A binder for this site on the HK97 gp10 family phage protein from Paracoccus had to satisfy several kinds of chemistry at once. The surface combined a strand offering backbone hydrogen bonds, nonpolar patches on helices, and arginines and lysines whose charged tips sit on greasy stems.

Target sequence: MVNGIPEVQAMFRRKAAKVAAAAKAQARVGGEQVASAMRYLAPREDGALIRSIRVEDASSVTTSRGERGFLGVVVKAGDETTIVTNESGGRFQNAKLQEHGTKNMPASPYFNPAWRANRTRVRSAITRAVRKAWVSG

Starting minibinder, 65 residues: EDEDELGFEVVIAPRPSEDPDEDTNELEIGVRPRAPKGMSEDELEAYRVFEAAYLAAVEAASEDD

Every structure and binding outcome here came from computation, and nothing was measured. The starting binder had two strands and a helix, with its second strand paired to the target's strand. Each candidate was made from the parent, meaning the best design so far, and only improvements were carried forward. Target residues are labelled as such; all others belong to the binder.

The first candidate combined V10D and E28I. On the first strand, V10 had rested against target R123 and I126; on the second, E28 had touched target F70. In short, the pair was predicted to weaken binding. D10 formed a salt bridge with target R123 but gave up valine's packing, while I28 still met target F70. Putting a charge by a nonpolar patch may have been costly, though neither mutation was tested alone.

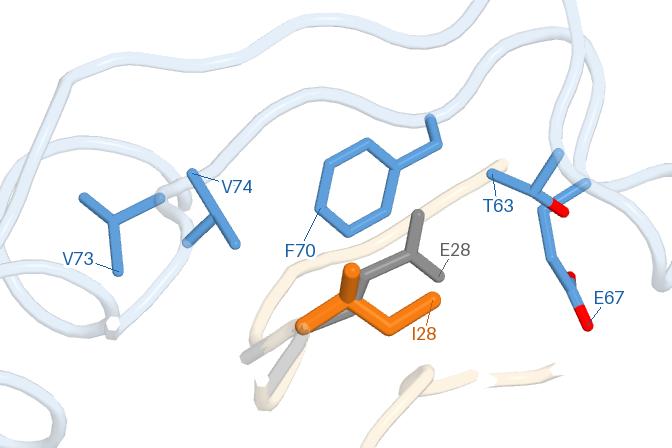
E28I near target T63, E67, F70, V73 and V74, with the old side chain gray, the new one orange and target residues blue. Throughout, dashed lines are the polar contacts of just the one model drawn; the discussion ignores those that don't recur across predictions.

D23Y changed a loop aspartate that had only grazed target K96, H100 and N112. It was predicted to be binding-neutral. The tyrosine found no lasting partner, suggesting that one marginal side chain had replaced another.

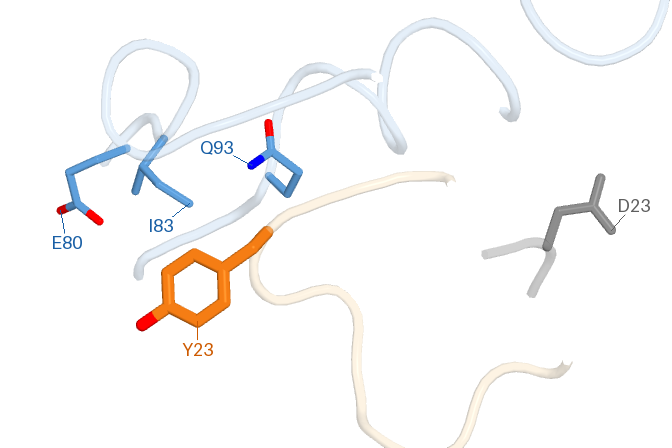
D23Y near target E80, I83 and Q93, with the old binder overlaid on the new pose.

N25L altered the second strand, where the asparagine had lain against target A77 and F111 and paired its backbone with the former. The affinity prediction was an improvement over the parent, and L25 was carried forward. Leucine kept the backbone pairing and packed against target K96, E99 and F111. An aromatic ring and the carbon stems of charged residues plausibly suited a hydrocarbon better than a polar amide.

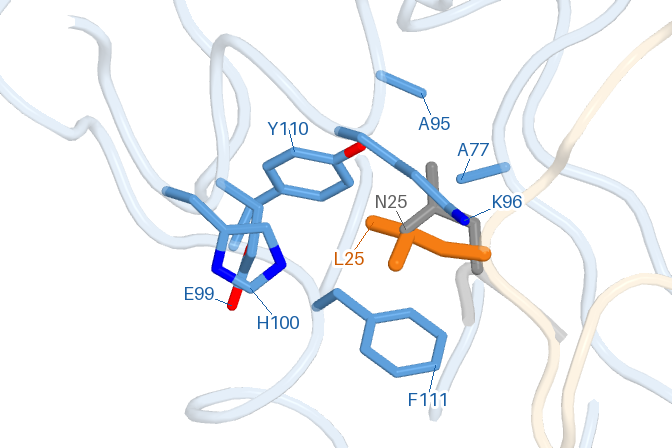
N25L among target A77, K96, E99 and F111.

D21E and T24S both fell in the loop between the strands. D21 had brushed target I83 and R91, and T24 had contacted target A77 and G78. The variant was expected to keep the parent's affinity. E21 sat near the like-charged target E80, and S24 retained only target G78. The loop apparently absorbed these small drawbacks.

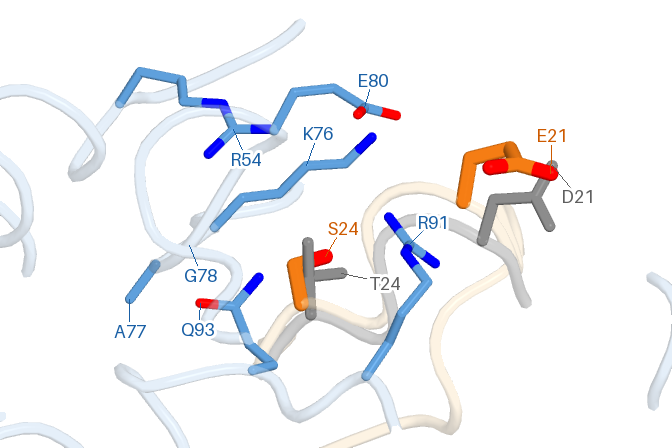
T24S and D21E near target A77, G78, E80 and R91.

V11F and V31I enlarged two strand residues. V11 had touched target F70, while V31 had met target A23 and paired with the backbone of target L71. When both went into the binder, predicted affinity held. I31 additionally reached target V130, but F11 had no stable contact, so a small gain may have offset a small loss.

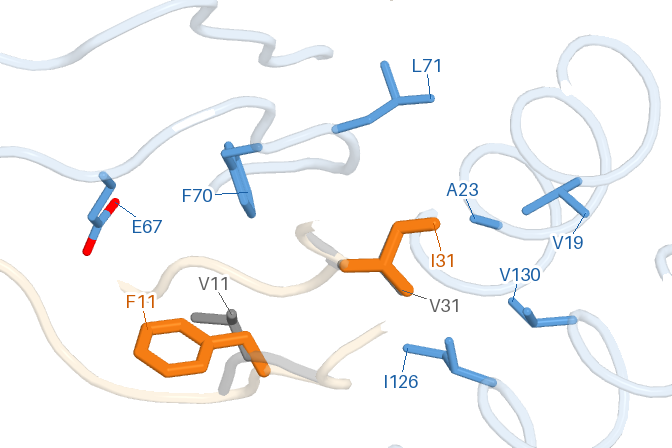
V31I and V11F near target A23, F70, L71 and V130.

Y54F removed the hydroxyl from a helix tyrosine that had leaned on target A20 and G69 and hydrogen-bonded to the latter's backbone. The short version of the prediction was likely no change. F54 lost that bond and settled against target A20 and L71, suggesting that the hydroxyl was dispensable.

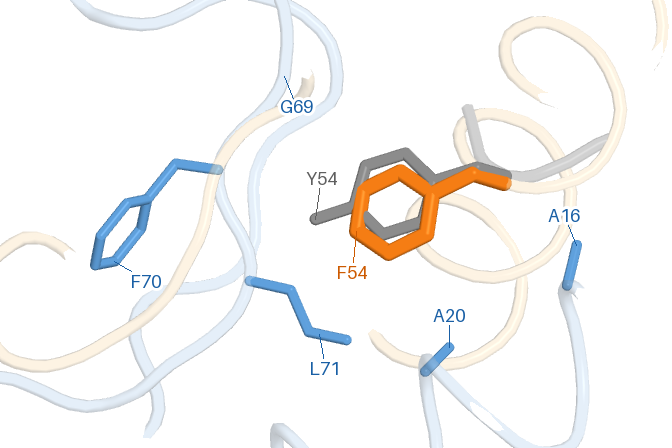
Y54F beside target A20, G69 and L71.

V10F and T24E replaced the strand valine lying on target R123 and I126 and the loop threonine beside target A77 and G78. The pair was modelled as binding-neutral. F10 extended its packing to target T127 but lost a backbone hydrogen bond to target R123. E24 formed salt bridges with target R54 and K76 as E22 lost its own to target R54, so the acids may largely have traded roles.

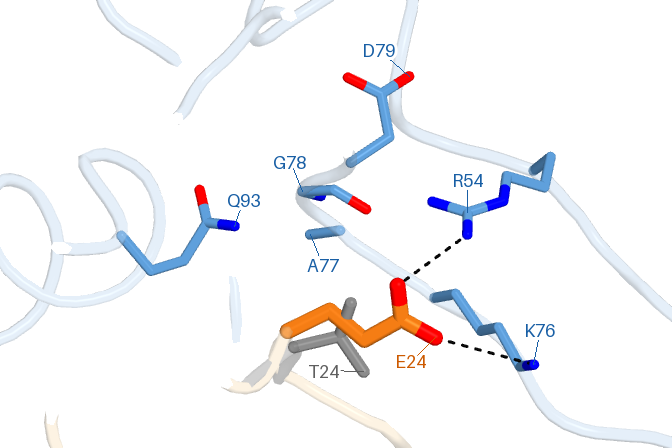
T24E near target R54, K76, A77 and G78.

Another candidate combined E22D, Y54F and S62A. Loop residue E22 had formed a salt bridge with target R54 and contacted target D79 and Q93; in the helix, Y54 had hydrogen-bonded to target G69 and S62 to target S59. Computed affinity showed no departure from the parent. D22 switched its salt bridge to target R91, F54 again met target A20 and L71, and A62 lost serine's hydrogen bond. A neighbouring arginine seemingly served the shorter acid adequately.

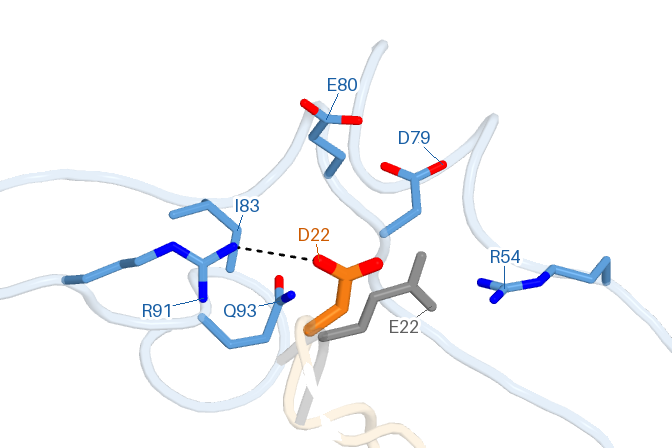
E22D among target R54, D79, R91 and Q93.

L6I, I12E and L27W came together. Loop residue L6 had touched target R131; on the strands, I12 had lain across target R119, V122 and R123, and L27 against target F111 and W115. The variant was predicted to keep the parent's affinity. I6 added target V130, W27 kept leucine's partners, and E12 lost target V122 but formed salt bridges with target R119 and R123. Packing lost at P14 and I29 may have cancelled any benefit.

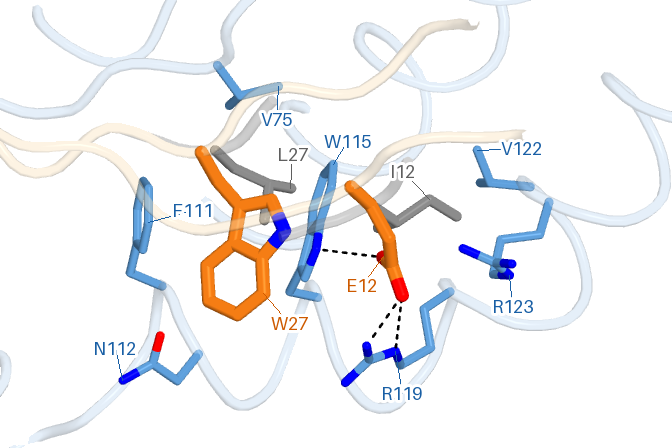
L27W and I12E near target F111, W115, R119 and R123.

A46G and A57I changed the helix, and D65Q the end of the chain. A46 had touched target F12, A57 had only grazed target A20, and D65 had lacked a regular partner. With these in the binder, predicted affinity rose, and all three were carried forward. I57 covered target A16, A17 and A20, whereas G46 and Q65 made only glancing contacts. Filling the space above those small alanines was the likeliest benefit, although A57I was never tested alone.

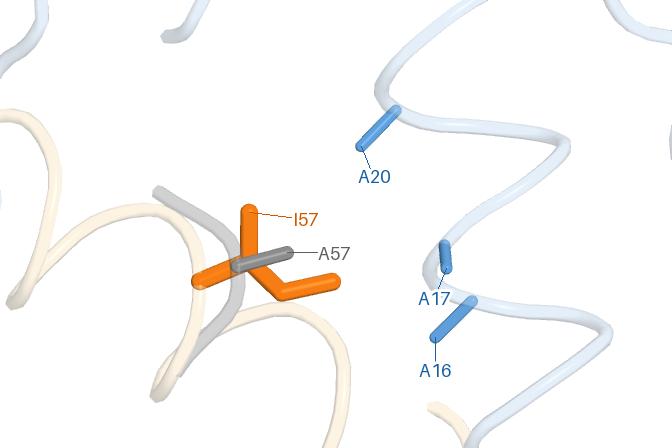
A57I beside target A16, A17 and A20.

E41P replaced a helix glutamate with no consistent target contact. The prediction, in short, was likely no change. Proline also made no lasting contact, as might be expected of a position outside the interface.

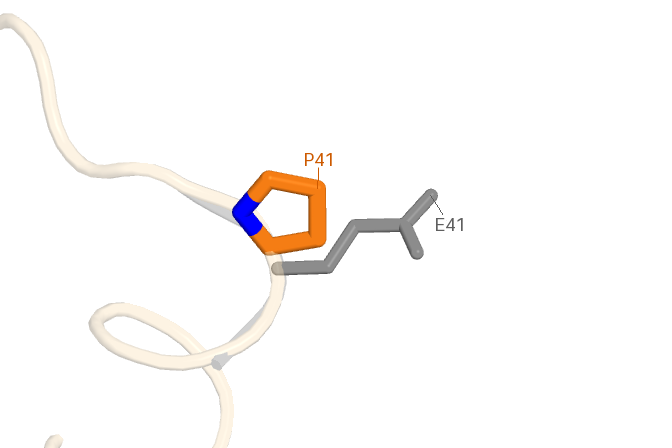
E41P, with no target residue close enough to be drawn.

L25N and Q65D restored two starting residues. L25 had packed against target K96, E99 and F111, while Q65 had brushed target D57 and S59. The pair was a predicted loss for binding. N25 hydrogen-bonded to target A95 and Y110 but gave up the packing on target K96 and E99, and D65 had no stable partner. Together with the earlier N25L result, this suggested that nonpolar packing was worth more here than added hydrogen bonds.

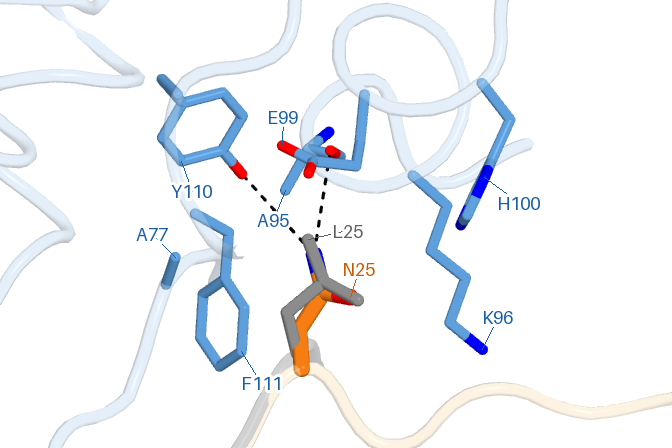
L25N among target A95, K96, E99, Y110 and F111.

L6P and G7W altered the loop before the first strand. L6 had rested on target R131, and G7 had made no regular contact. Computed affinity showed an improvement over the parent, and both were carried forward. P6 stayed on target R131, while W7 packed against target F12 and W134. The new aromatic contact probably helped, and proline may have stiffened the loop, but their contributions were not separated.

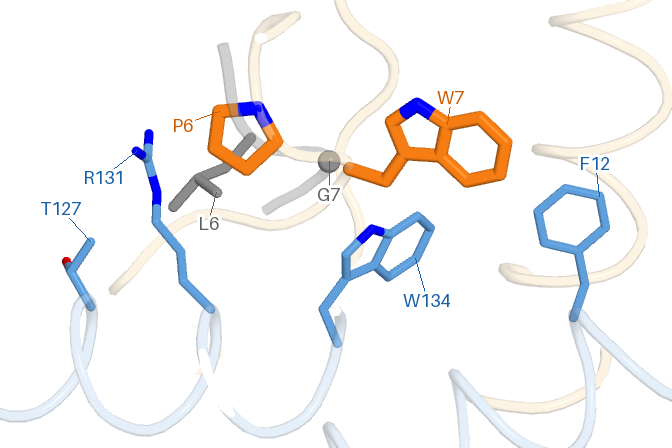
L6P and G7W near target F12, R131 and W134.

L25K and E51A replaced the strand leucine lying on target K96, E99 and F111 and a helix glutamate paired with target R68. The variant was expected to retain the parent's affinity. A51 lost the salt bridge, while K25 packed against target A95, K96 and F111 and hydrogen-bonded to target H100. Lysine's long carbon stem may have stood in for leucine in a way that the shorter asparagine could not.

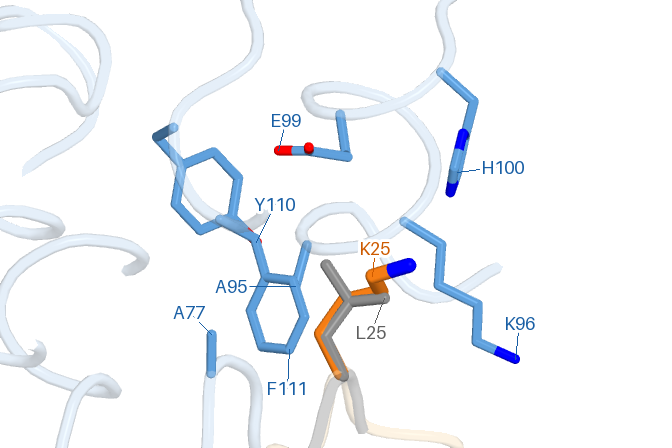
L25K among target A95, K96, H100 and F111.

E22H and R32E changed two charges. In the loop, E22 had engaged target R54, D79 and Q93; on the second strand, R32 had leaned on target E67. When both were introduced, modelled affinity held. H22 exchanged the salt bridge to target R54 for a hydrogen bond to target E80, and E32 formed a salt bridge with target R68. These surfaces of mixed charge apparently offered alternative partners.

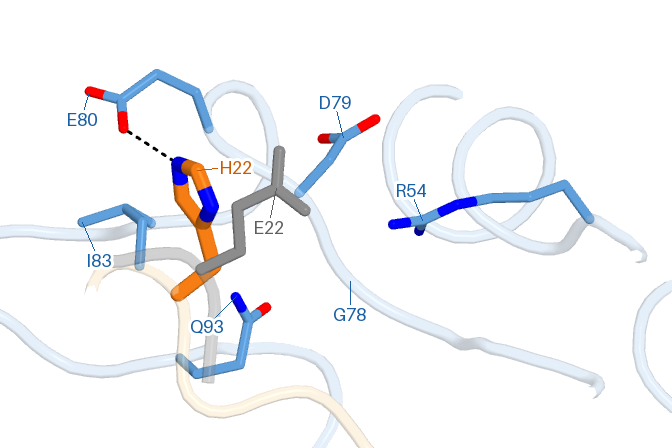
E22H near target R54, D79, E80, I83 and Q93.

L25P and E28R on the second strand were joined by V49R in the helix. L25 had contacted target K96, E99 and F111, E28 had touched target F70 and formed a salt bridge with target R65, and V49 had met target Q9 and F12. The short version was a predicted weakening of binding. P25 kept the backbone pairing but lost target K96 and E99, R28 lost the salt bridge, and R49 retained only target F12. Any of these losses could have contributed.

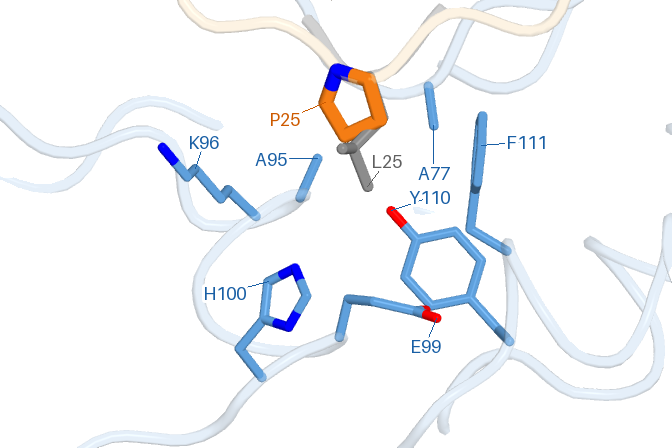
L25P among target A77, A95, K96, E99 and F111.

A13T, E28H and G30L all lay on the strands. A13 had grazed target R65, E28 had engaged target R65 and F70, and G30 had sat lightly against target A27, F70, L71 and G72. The set was a computed loss for binding. T13 had no stable contact, H28 met target V74 in place of glutamate's partners, and L30 packed against target F70 and G72. The missing salt bridge may have mattered, as may new bulk where glycine had let the chains lie close.

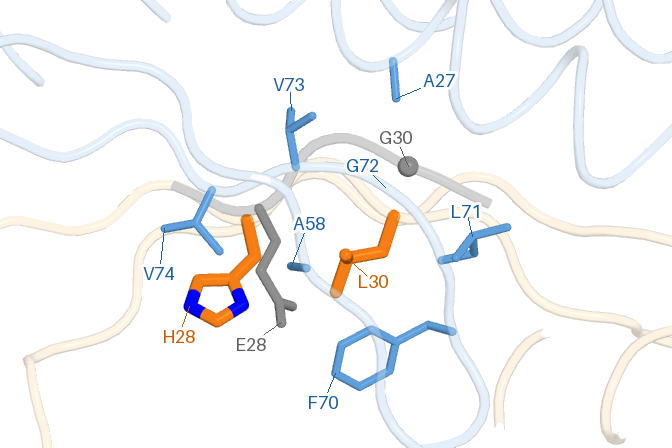
G30L and E28H near target F70, G72 and V74.

E26H, E28Q and V31M ran along the second strand. E26 had rested on target V74 and K76, E28 had engaged target R65 and F70, and V31 had touched target A23. The affinity prediction was a decline from the parent. H26 kept its neighbours and M31 added target V19 and V130, but Q28 lost the salt bridge to target R65. Removing two acids near basic target residues was a plausible cause, though methionine's size could not be excluded.

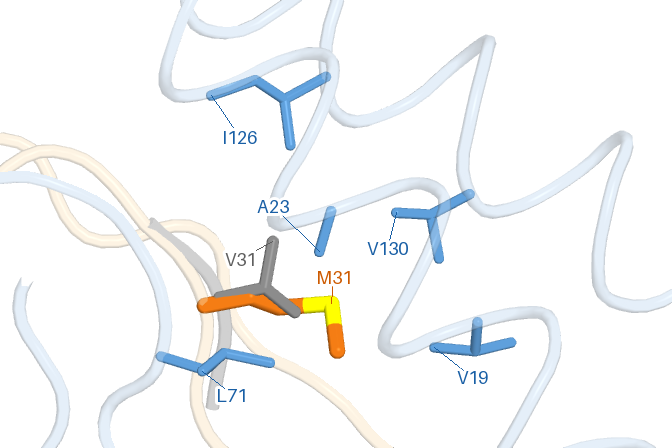
V31M near target V19, A23, L71 and V130.

D23L replaced the loop aspartate, which in this parent had packed against target K96 and formed a salt bridge with it. The variant was predicted to lose affinity. L23 made only a backbone hydrogen bond to target Q93, and neighbouring D21 and E22 lost polar contacts. The aspartate had been scarcely engaged when D23Y was tolerated, so its value may have grown as the binder changed.

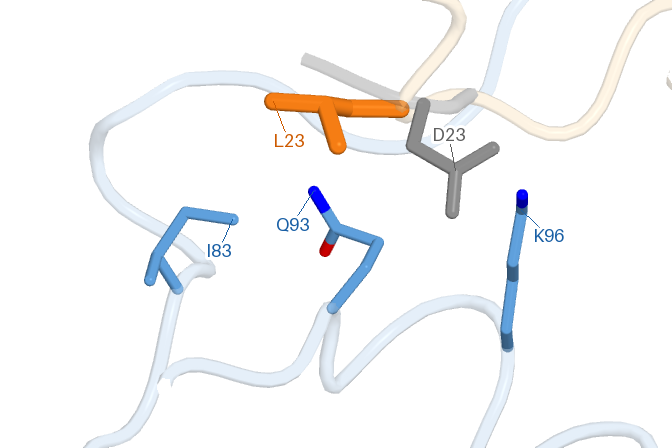
D23L near target I83, Q93 and K96.

The best design overall carried L6P, G7W, N25L, A46G, A57I and D65Q. It was predicted to bind far better than the start, and its interface was modelled with confidence.

Final sequence: EDEDEPWFEVVIAPRPSEDPDEDTLELEIGVRPRAPKGMSEDELEGYRVFEAAYLAIVEAASEDQ

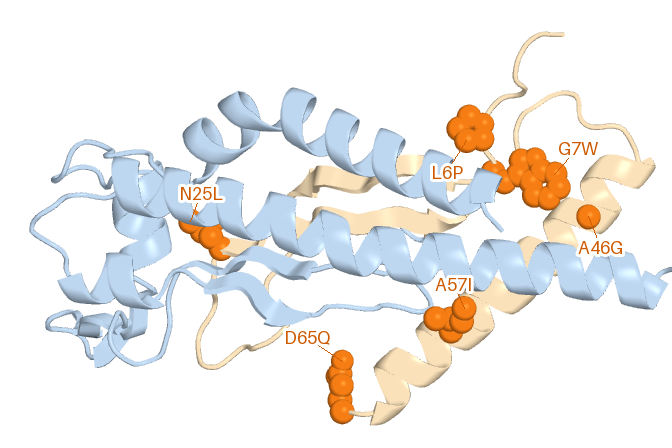
The whole final complex, with the target pale blue, the binder pale orange and side chains that differ from the start as orange spheres.

The predictions favored a binder whose residues 25, 27, 29 and 31 paired their backbones with target A77, V75, V73 and L71, with nonpolar packing alongside. The clearest preference was at position 25, for leucine or perhaps another long carbon stem against target K96 and F111. Nonpolar F8, V10, I12 and P14 lined the target helix from W115 to R131. Isoleucine at 57 over the target's alanines and tryptophan at 7 against target F12 and W134 also appeared favorable, although each arrived with other mutations. Either tyrosine or phenylalanine served at 54.

The predictions also favored keeping acids at 23 and 28, facing target K96 and R65. Every candidate that replaced E28 had lower predicted affinity, though none changed it alone. With similar caution about combined mutations, the choices to avoid were aspartate at 10, asparagine or proline at 25, and bulk at 30. Extra salt bridges and hydrogen bonds generally brought no predicted gain when existing packing was lost along the way.